Editing a nanobody against the FAD assembly factor SdhE

The target is SdhE from Sphingobium: MDQDQRLKRLEFRAWHRGTREADYLMGGFFDAHAPRWGEAEIAWFERLLEEDDVDIMAWAMDMQPVPQAFDGPLMQAMQVLDYVPLPGSPESRKH

The starting nanobody, numbered sequentially along its chain, is: DVQLVESGGGLVQPGGSLRLSCAASESVFKGNPMAWYRQGPGEQRELVAVITLSGRTTYADSVKGRFTISRDNAKNMVYLLMSNLRPEDTAVYYCNRIFAEPWGQGTQVTVSS

A model of the two together, with the target as the first chain:
């Protein structure tokens, strides 16, 4: 699967987690950061989205320690939380 | 049912300081990252600062070094200390937990010479 196909799949997976909070966090993060990603970042996010949403959310919101497997610059960016769409915004309505 | 009450806004000269307060219900506050947002005239609401339960903070680039978010977990309070205020900081300021509706009424901050 080439990187464009992987990115389209990641966009869909990130925005269809099944709760608004998870969609907004993972989908918002994808939309804000993925345009600058290379292979390492794409692979990191592919691995992250295999984890349970409860755990991903707890790591991103600093409610539980981040596992070493996911610690690093992308998790630090995810913990900034500045990409989370406001309910009713144009970004939240796209999905 | 009153979920969020922002206060502490006012009229201030450029270079001045204000401290905003947010009283949140336990259901909004407890266990959640809290944030300040602002909405300037004719603009969309934007994120200003976030503070997590453990106290980790992040700031919009436009306010870094000038604003400080803090929280008091015992009182369910969030604060925004604003220093070196500029005219472009003029906005209605709102607090909320991440991901949430509804919004409070906000508190107006006006910075004018």
């Amino acid at each position: 699967m080439d990187q464009d196909q992987r990115l389209k799949r990641l966009e869909f997976r990130a925005w269809h987690r099944g709760t608004r909070e998870a969609d907004y966090l993972m989908g918002g993060f994808f939309d804000a950061h993925a345009p600058r990603w290379g292979e390492a970042e794409i692979a990191w996010f592919e691995r992250l989205l295999e984890e349970d949403d409860v755990d991903i959310m707890a790591w991103a919101m600093d409610m539980q320690p981040v596992p070493q497997a996911f610690d690093g610059p992308l998790m630090q960016a995810m913990q900034v939380l500045d990409y989370v769409p406001l309910p009713g915004s144009p970004e939240s309505r796209k999905h | 049912d009153v979920q969020l009450v922002e206060s502490g806004g006012g009229l201030v000269q450029p270079g001045g300081s204000l401290r905003l307060s947010c009283a949140a219900s336990e259901s909004v506050f407890k266990g959640n990252p809290m944030a300040w947002y602002r909405q300037g005239p004719g603009e969309q609401r934007e994120l200003v600062a976030v503070i997590t339960l453990s106290g980790r903070t992040t700031y919009a680039d436009s306010v870094k070094g000038r604003f400080t978010i803090s929280r008091d977990n015992a009182k369910n309070m969030v604060y925004l200390l604003m220093s070196n205020l500029r005219p472009e900081d003029t906005a209605v300021y709102y607090c909320n937990r991440i991901f949430a509706e509804p919004w409070g009424q906000g508190t107006q901050v006006t910075v004018s010479s």

All structures and binding effects here are computed rather than measured, and would need confirming by experiment.

Ile98, in the binder's CDR3, rests against the target's Val84. Can we order Ile98Arg without worrying about losing binding? No, predicted binding drops sharply. The variant cannot be placed reliably on the target, probably because a long, charged side chain suits this hydrophobic contact poorly.

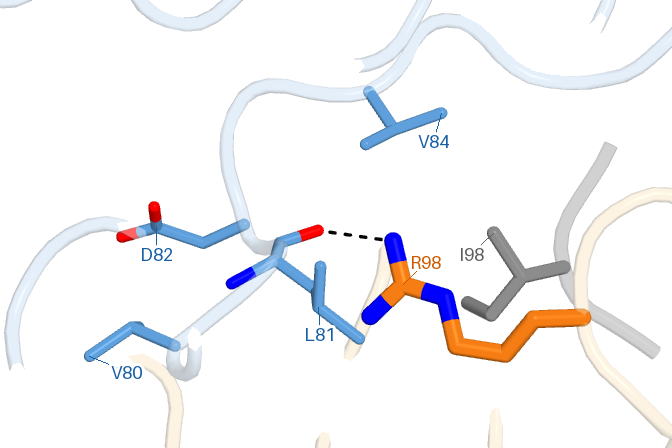
Ile98Arg, with the old side chain gray, the new one orange, and target residues Val80, Leu81, Asp82 and Val84 blue. Dashes in these pictures mark polar contacts in a single prediction; only those that persist from model to model count as bonds in the text.

Glu101, also in CDR3, lies against the target's Pro87. Is Glu101Lys expected to enhance or reduce affinity? It is expected to reduce it greatly, and no dependable binding arrangement emerges. The proline contact does not explain this, though repulsion from the target's nearby Arg20 might.

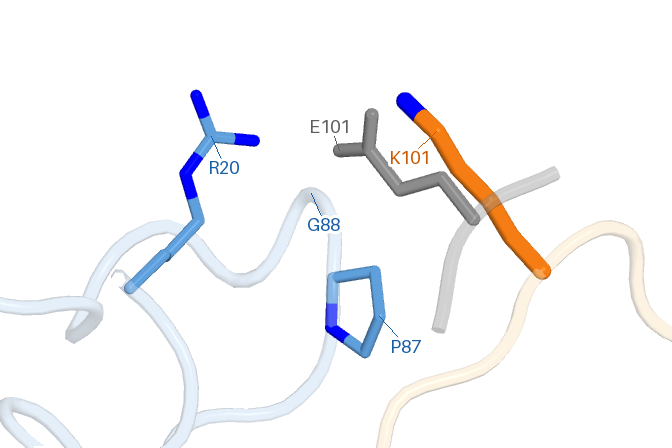
Glu101Lys beside target residues Arg20, Pro87 and Gly88.

Arg56, in CDR2, forms a salt bridge with the target's Asp62. Is the Arg56Ser variant a stronger or weaker binder than the current lead, still the starting design? Much weaker, by prediction, with its placement uncertain. Serine is short and neutral, so the loss of the charge pair is a likely cause.

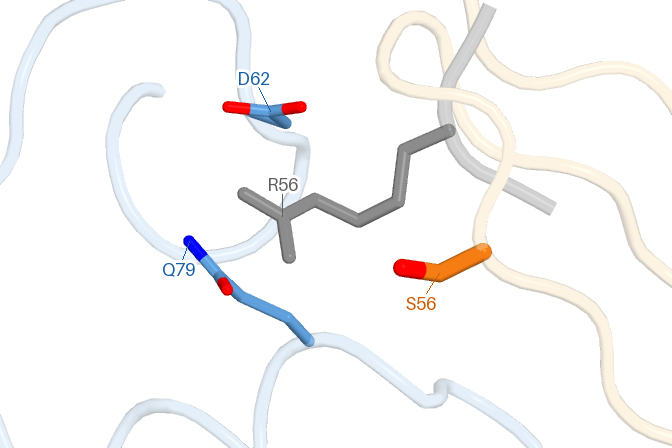
Arg56Ser with target residues Asp62 and Gln79.

Phe99, in CDR3, nestles among the target's Glu21, Tyr24, Leu25, Met57, Met61 and Val84. Does Phe99Asn leave binding intact? No, it severely impairs predicted binding, and no convincing complex forms. A small polar amide is presumably a poor cover for this largely hydrophobic patch.

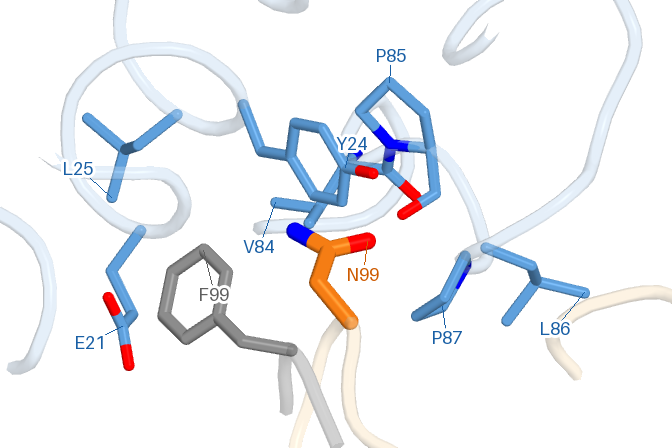
Phe99Asn laid onto the earlier design's pose, near target residues including Glu21, Tyr24, Leu25 and Val84.

Can we safely order Arg56Leu, which puts a hydrophobic side chain in place of the binder's salt bridge to the target's Asp62? No, binding is expected to drop. The variant's position on the target is again unclear. Neither leucine nor serine substitutes for arginine, suggesting that its charge and reach matter.

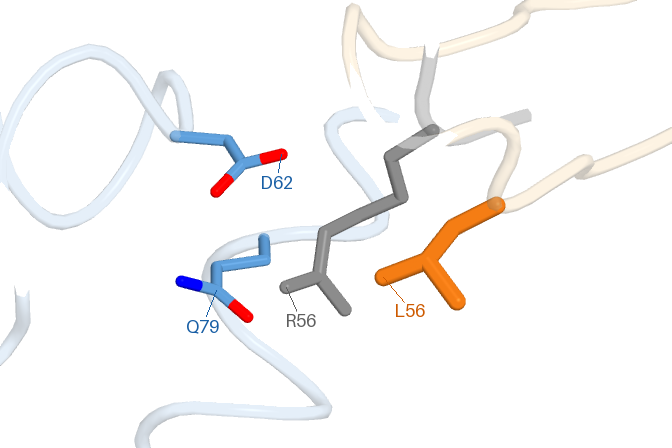
Arg56Leu with target residues Asp62 and Gln79.

Leu53, in CDR2, has no consistent contact with the target. Should Leu53Asn enhance or reduce affinity? It is predicted to enhance it, and this variant becomes the current lead. Asn53 has no consistent partner either, so the contacts do not explain the gain.

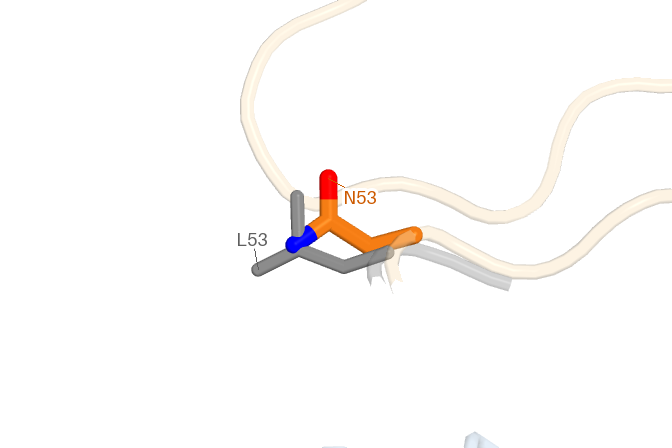
Leu53Asn, with no target residue close enough to be drawn.

Next door, the binder's Thr52 touches the target's Asp62. Is the Thr52Asn variant stronger or weaker than the current lead? Far weaker, as modelled. Asn52 still touches Asp62, but the binder's Thr58 loses its hydrogen bond to the backbone of the target's Val80. The edit may shift how CDR2 sits against the target.

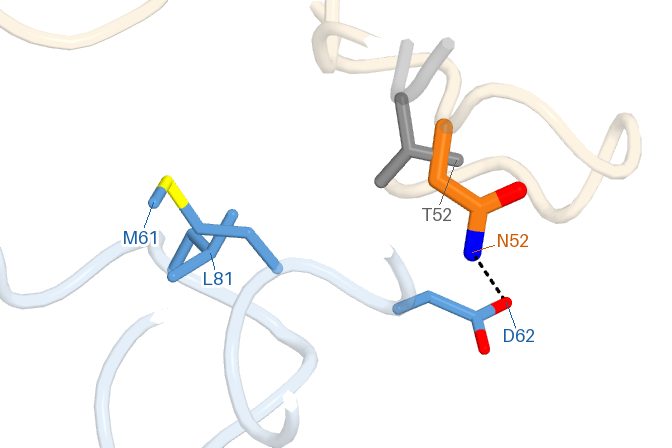
Thr52Asn with target residues Met61, Asp62 and Leu81.

Does Phe99Ile, which replaces the binder's ring on the patch around the target's Tyr24 and Leu25, leave binding intact? Yes, predicted binding is essentially untouched, though the current lead keeps Phe99. Isoleucine retains the target's Glu21, Leu25, Met61 and Val84 while giving up Tyr24 and Met57. Hydrophobic character seems to matter more here than an aromatic ring.

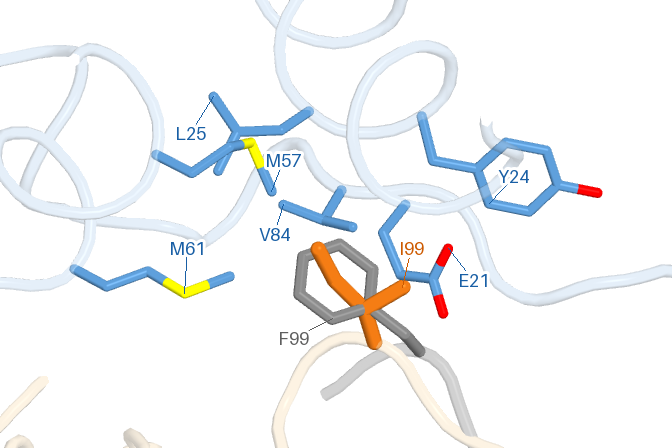
Phe99Ile among target residues Glu21, Tyr24, Leu25, Met57, Met61 and Val84.

Phe99Tyr adds a hydroxyl to the binder's ring on that same patch. Can we order it without risking binding? No, computed binding falls. Tyrosine keeps the ring's other partners but loses the target's Leu25. Its hydroxyl may be hard to accommodate in such nonpolar surroundings.

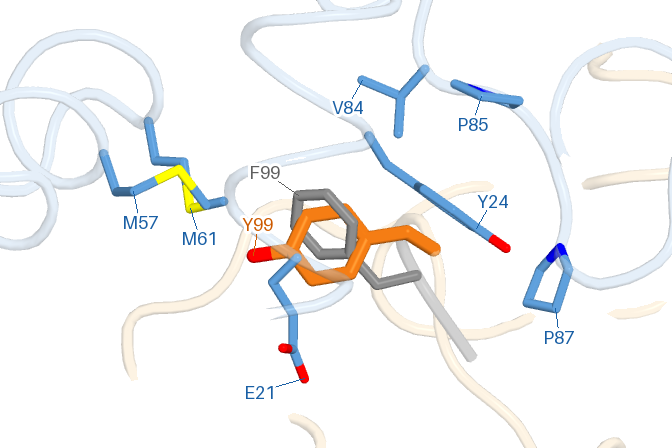
Phe99Tyr among target residues including Glu21, Tyr24, Met57, Met61 and Val84.

Thr52Gln lengthens the CDR2 side chain that touches the target's Asp62. Is it expected to enhance or reduce affinity? It is expected to enhance it, and Gln52 joins Asn53 in the current lead. Glutamine hydrogen-bonds to the target's backbone at Ala60 and Gln79 and lies against Met61 and Asp62. The binder's Ser54 also settles against Asp62, and its Arg56 against Gln79. Being a methylene longer than asparagine, glutamine can apparently reach backbone groups that the shorter amide cannot.

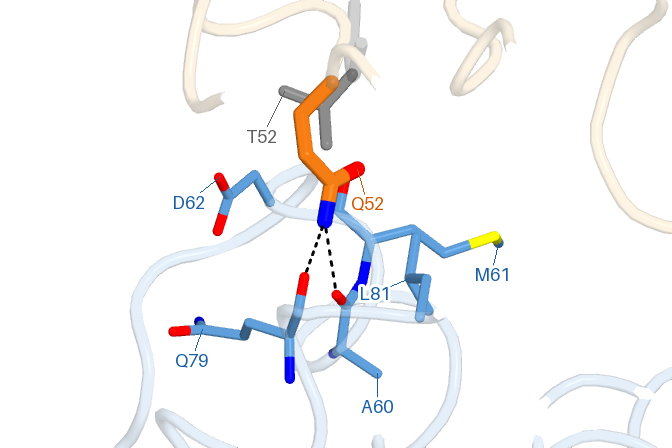
Thr52Gln with target residues Ala60, Met61, Asp62, Gln79 and Leu81.

Gln52Tyr puts an aromatic ring where the binder's amide bonds to the backbone of the target's Ala60 and Gln79. Is this variant stronger or weaker than the current lead? It is predicted to be much weaker, with no well-defined fit. The bulky, rigid ring probably cannot reproduce glutamine's hydrogen bonds in that space.

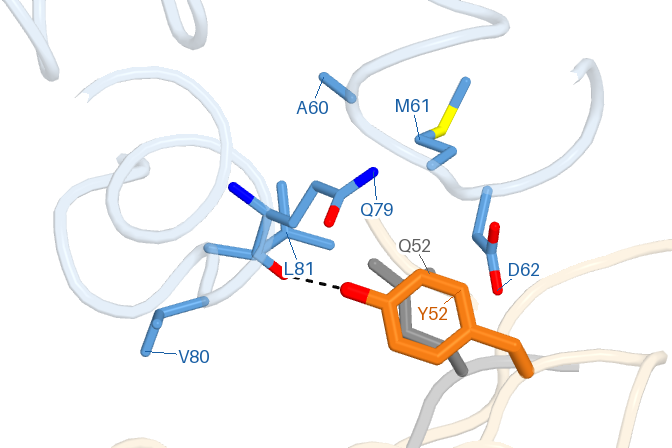
Gln52Tyr near target residues including Ala60, Met61, Asp62 and Gln79.

The binder's Gln52 bonds to the target's backbone, while its Phe99 now touches the target's Glu21, Tyr24, Leu25, Met57 and Val84. Do Gln52Asp and Phe99Arg together leave binding intact? No, they badly impair modelled binding and leave the complex unresolved. Aspartate could be repelled by the target's Asp62, and arginine brings charge to a hydrophobic patch, but their effects cannot be separated here.

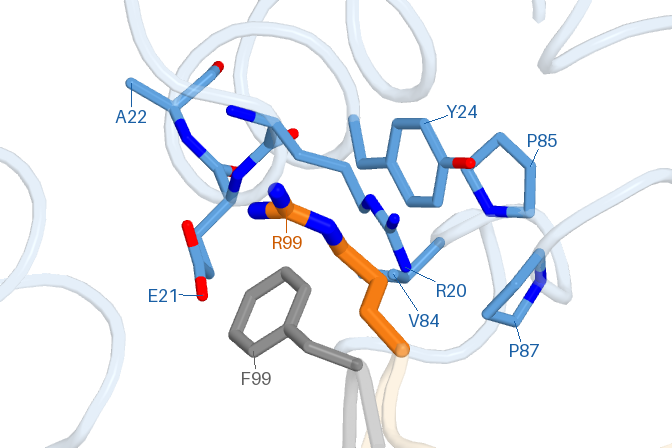
Phe99Arg, with the variant laid onto the earlier design's pose, near target residues including Arg20, Glu21, Tyr24 and Val84.

Val50, in CDR2, sits against the target's Leu81. Can we order Val50Tyr without fear of losing binding? No, predicted binding falls steeply. Yet tyrosine keeps the Leu81 contact and adds a hydrogen bond to its backbone, and the binder's Ile98 now touches Leu81 too. These contacts do not explain the loss, though crowding by the larger ring is possible.

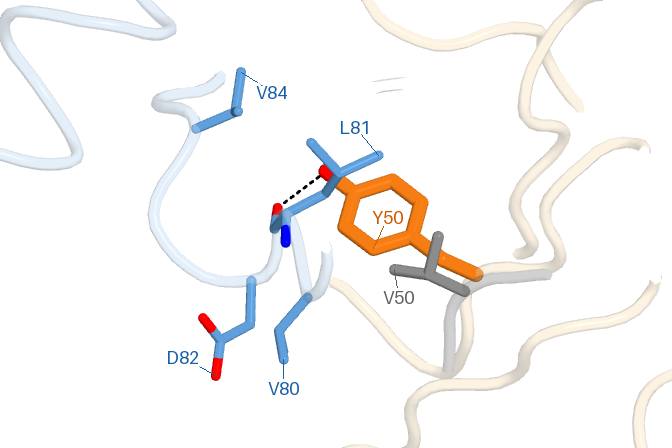
Val50Tyr with target residues Val80, Leu81, Asp82 and Val84.

Ser54, in CDR2, touches and hydrogen-bonds to the target's Asp62, while the binder's Phe99 covers the hydrophobic patch. Should Ser54Thr and Phe99Met together enhance or reduce affinity? They are predicted to enhance it, and both enter the current lead. Thr54 keeps serine's interactions. Met99 touches the target's Glu21, Tyr24 and Val84, gives up Leu25 and Met57, and hydrogen-bonds through its own backbone to the target's Arg20. The binder's Arg97 also gains a salt bridge with Glu21. Flexible but still hydrophobic, methionine may let CDR3 settle differently, although neither edit can be credited alone.

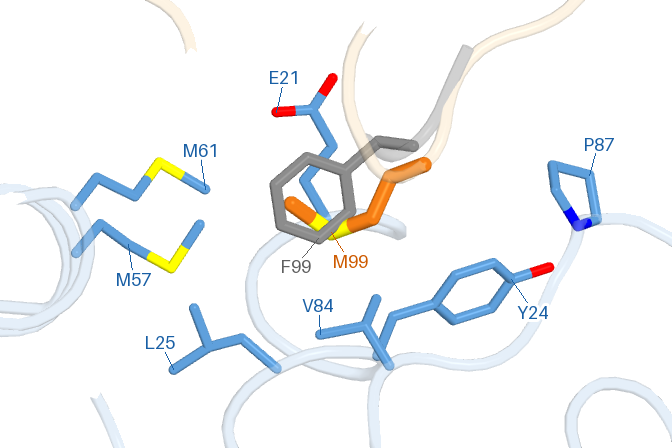
Phe99Met among target residues including Glu21, Tyr24, Leu25, Met57 and Val84.

Gln52Ser shortens the binder side chain that bonds to the backbone of the target's Ala60 and Gln79. Is this variant stronger or weaker than the current lead? Far weaker, according to the prediction, and its orientation on the target is doubtful. Serine can form hydrogen bonds but is probably too short to bridge those groups.

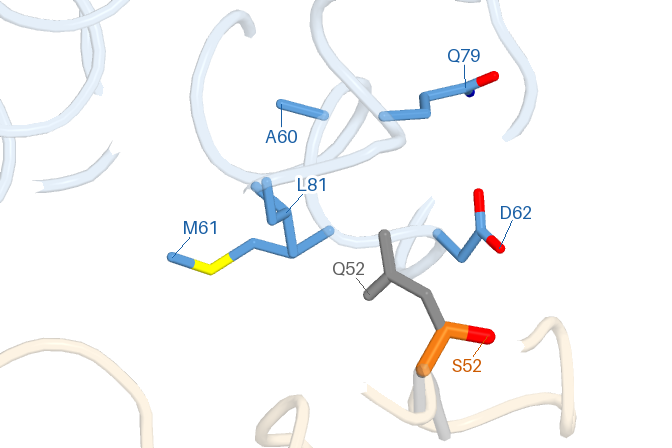
Gln52Ser laid onto the earlier design's pose, with target residues Ala60, Met61, Asp62, Gln79 and Leu81.

Ala100, in CDR3, only grazes the target's Pro87. Does Ala100Tyr leave binding intact? Yes, predicted binding is about the same, and the current lead keeps alanine. Tyrosine finds no lasting partner. The binder's Glu101 gains a salt bridge with the target's Arg20, while its Arg97 loses the one with Glu21, changes that may roughly cancel.

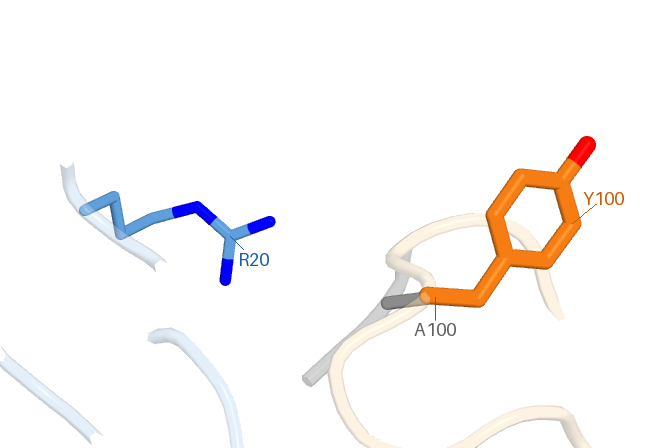
Ala100Tyr with the target's Arg20.

The best design carries Thr52Gln, Leu53Asn, Ser54Thr and Phe99Met, and is predicted to bind far better than the starting nanobody, with a confidently modelled interface. Its sequence is: DVQLVESGGGLVQPGGSLRLSCAASESVFKGNPMAWYRQGPGEQRELVAVIQNTGRTTYADSVKGRFTISRDNAKNMVYLLMSNLRPEDTAVYYCNRIMAEPWGQGTQVTVSS

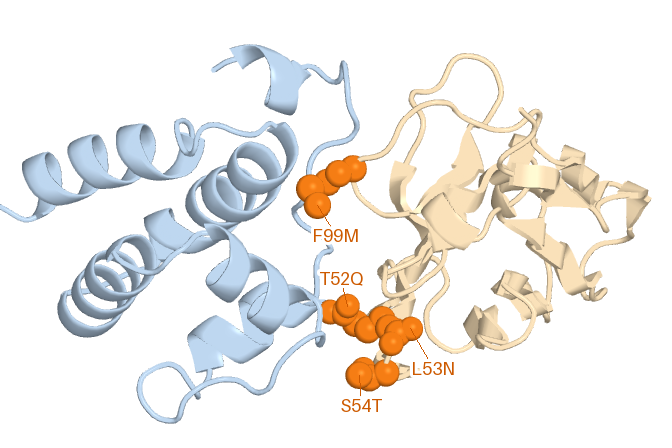
The whole final complex, with the target pale blue, the binder pale orange, and side chains that differ from the start as orange spheres.

Against this target, the predictions favor a polar CDR2 with the reach to meet specific partners. Glutamine at binder position 52 bonds to the target's backbone at Ala60 and Gln79, a small hydroxyl side chain at 54 and arginine at 56 engage the target's Asp62, and Thr58 bonds to the backbone of the target's Val80. Asparagine is preferred to leucine at 53, for reasons the contacts do not reveal.

In CDR3, they favor hydrophobic side chains at 98 and 99: isoleucine at 98, and phenylalanine, isoleucine or methionine at 99, the last tested only alongside Thr54. On either side, the binder's Arg97 pairs with the target's Glu21, and its Glu101 lies against Pro87. The binder's Pro33 and Val50 cover the target's Leu81, while framework residues Tyr37, Arg45 and Trp103 surround the target's Leu86 and Leu47 meets its Asp82, though of these only Val50 is tested by an edit.

The predictions argue against giving up Arg56, putting arginine at 98 or lysine at 101, and placing asparagine or tyrosine at 99. They also disfavor tyrosine at 50 or 52 and shorter substitutes for Gln52. As Val50Tyr shows, added contacts alone do not ensure better predicted binding.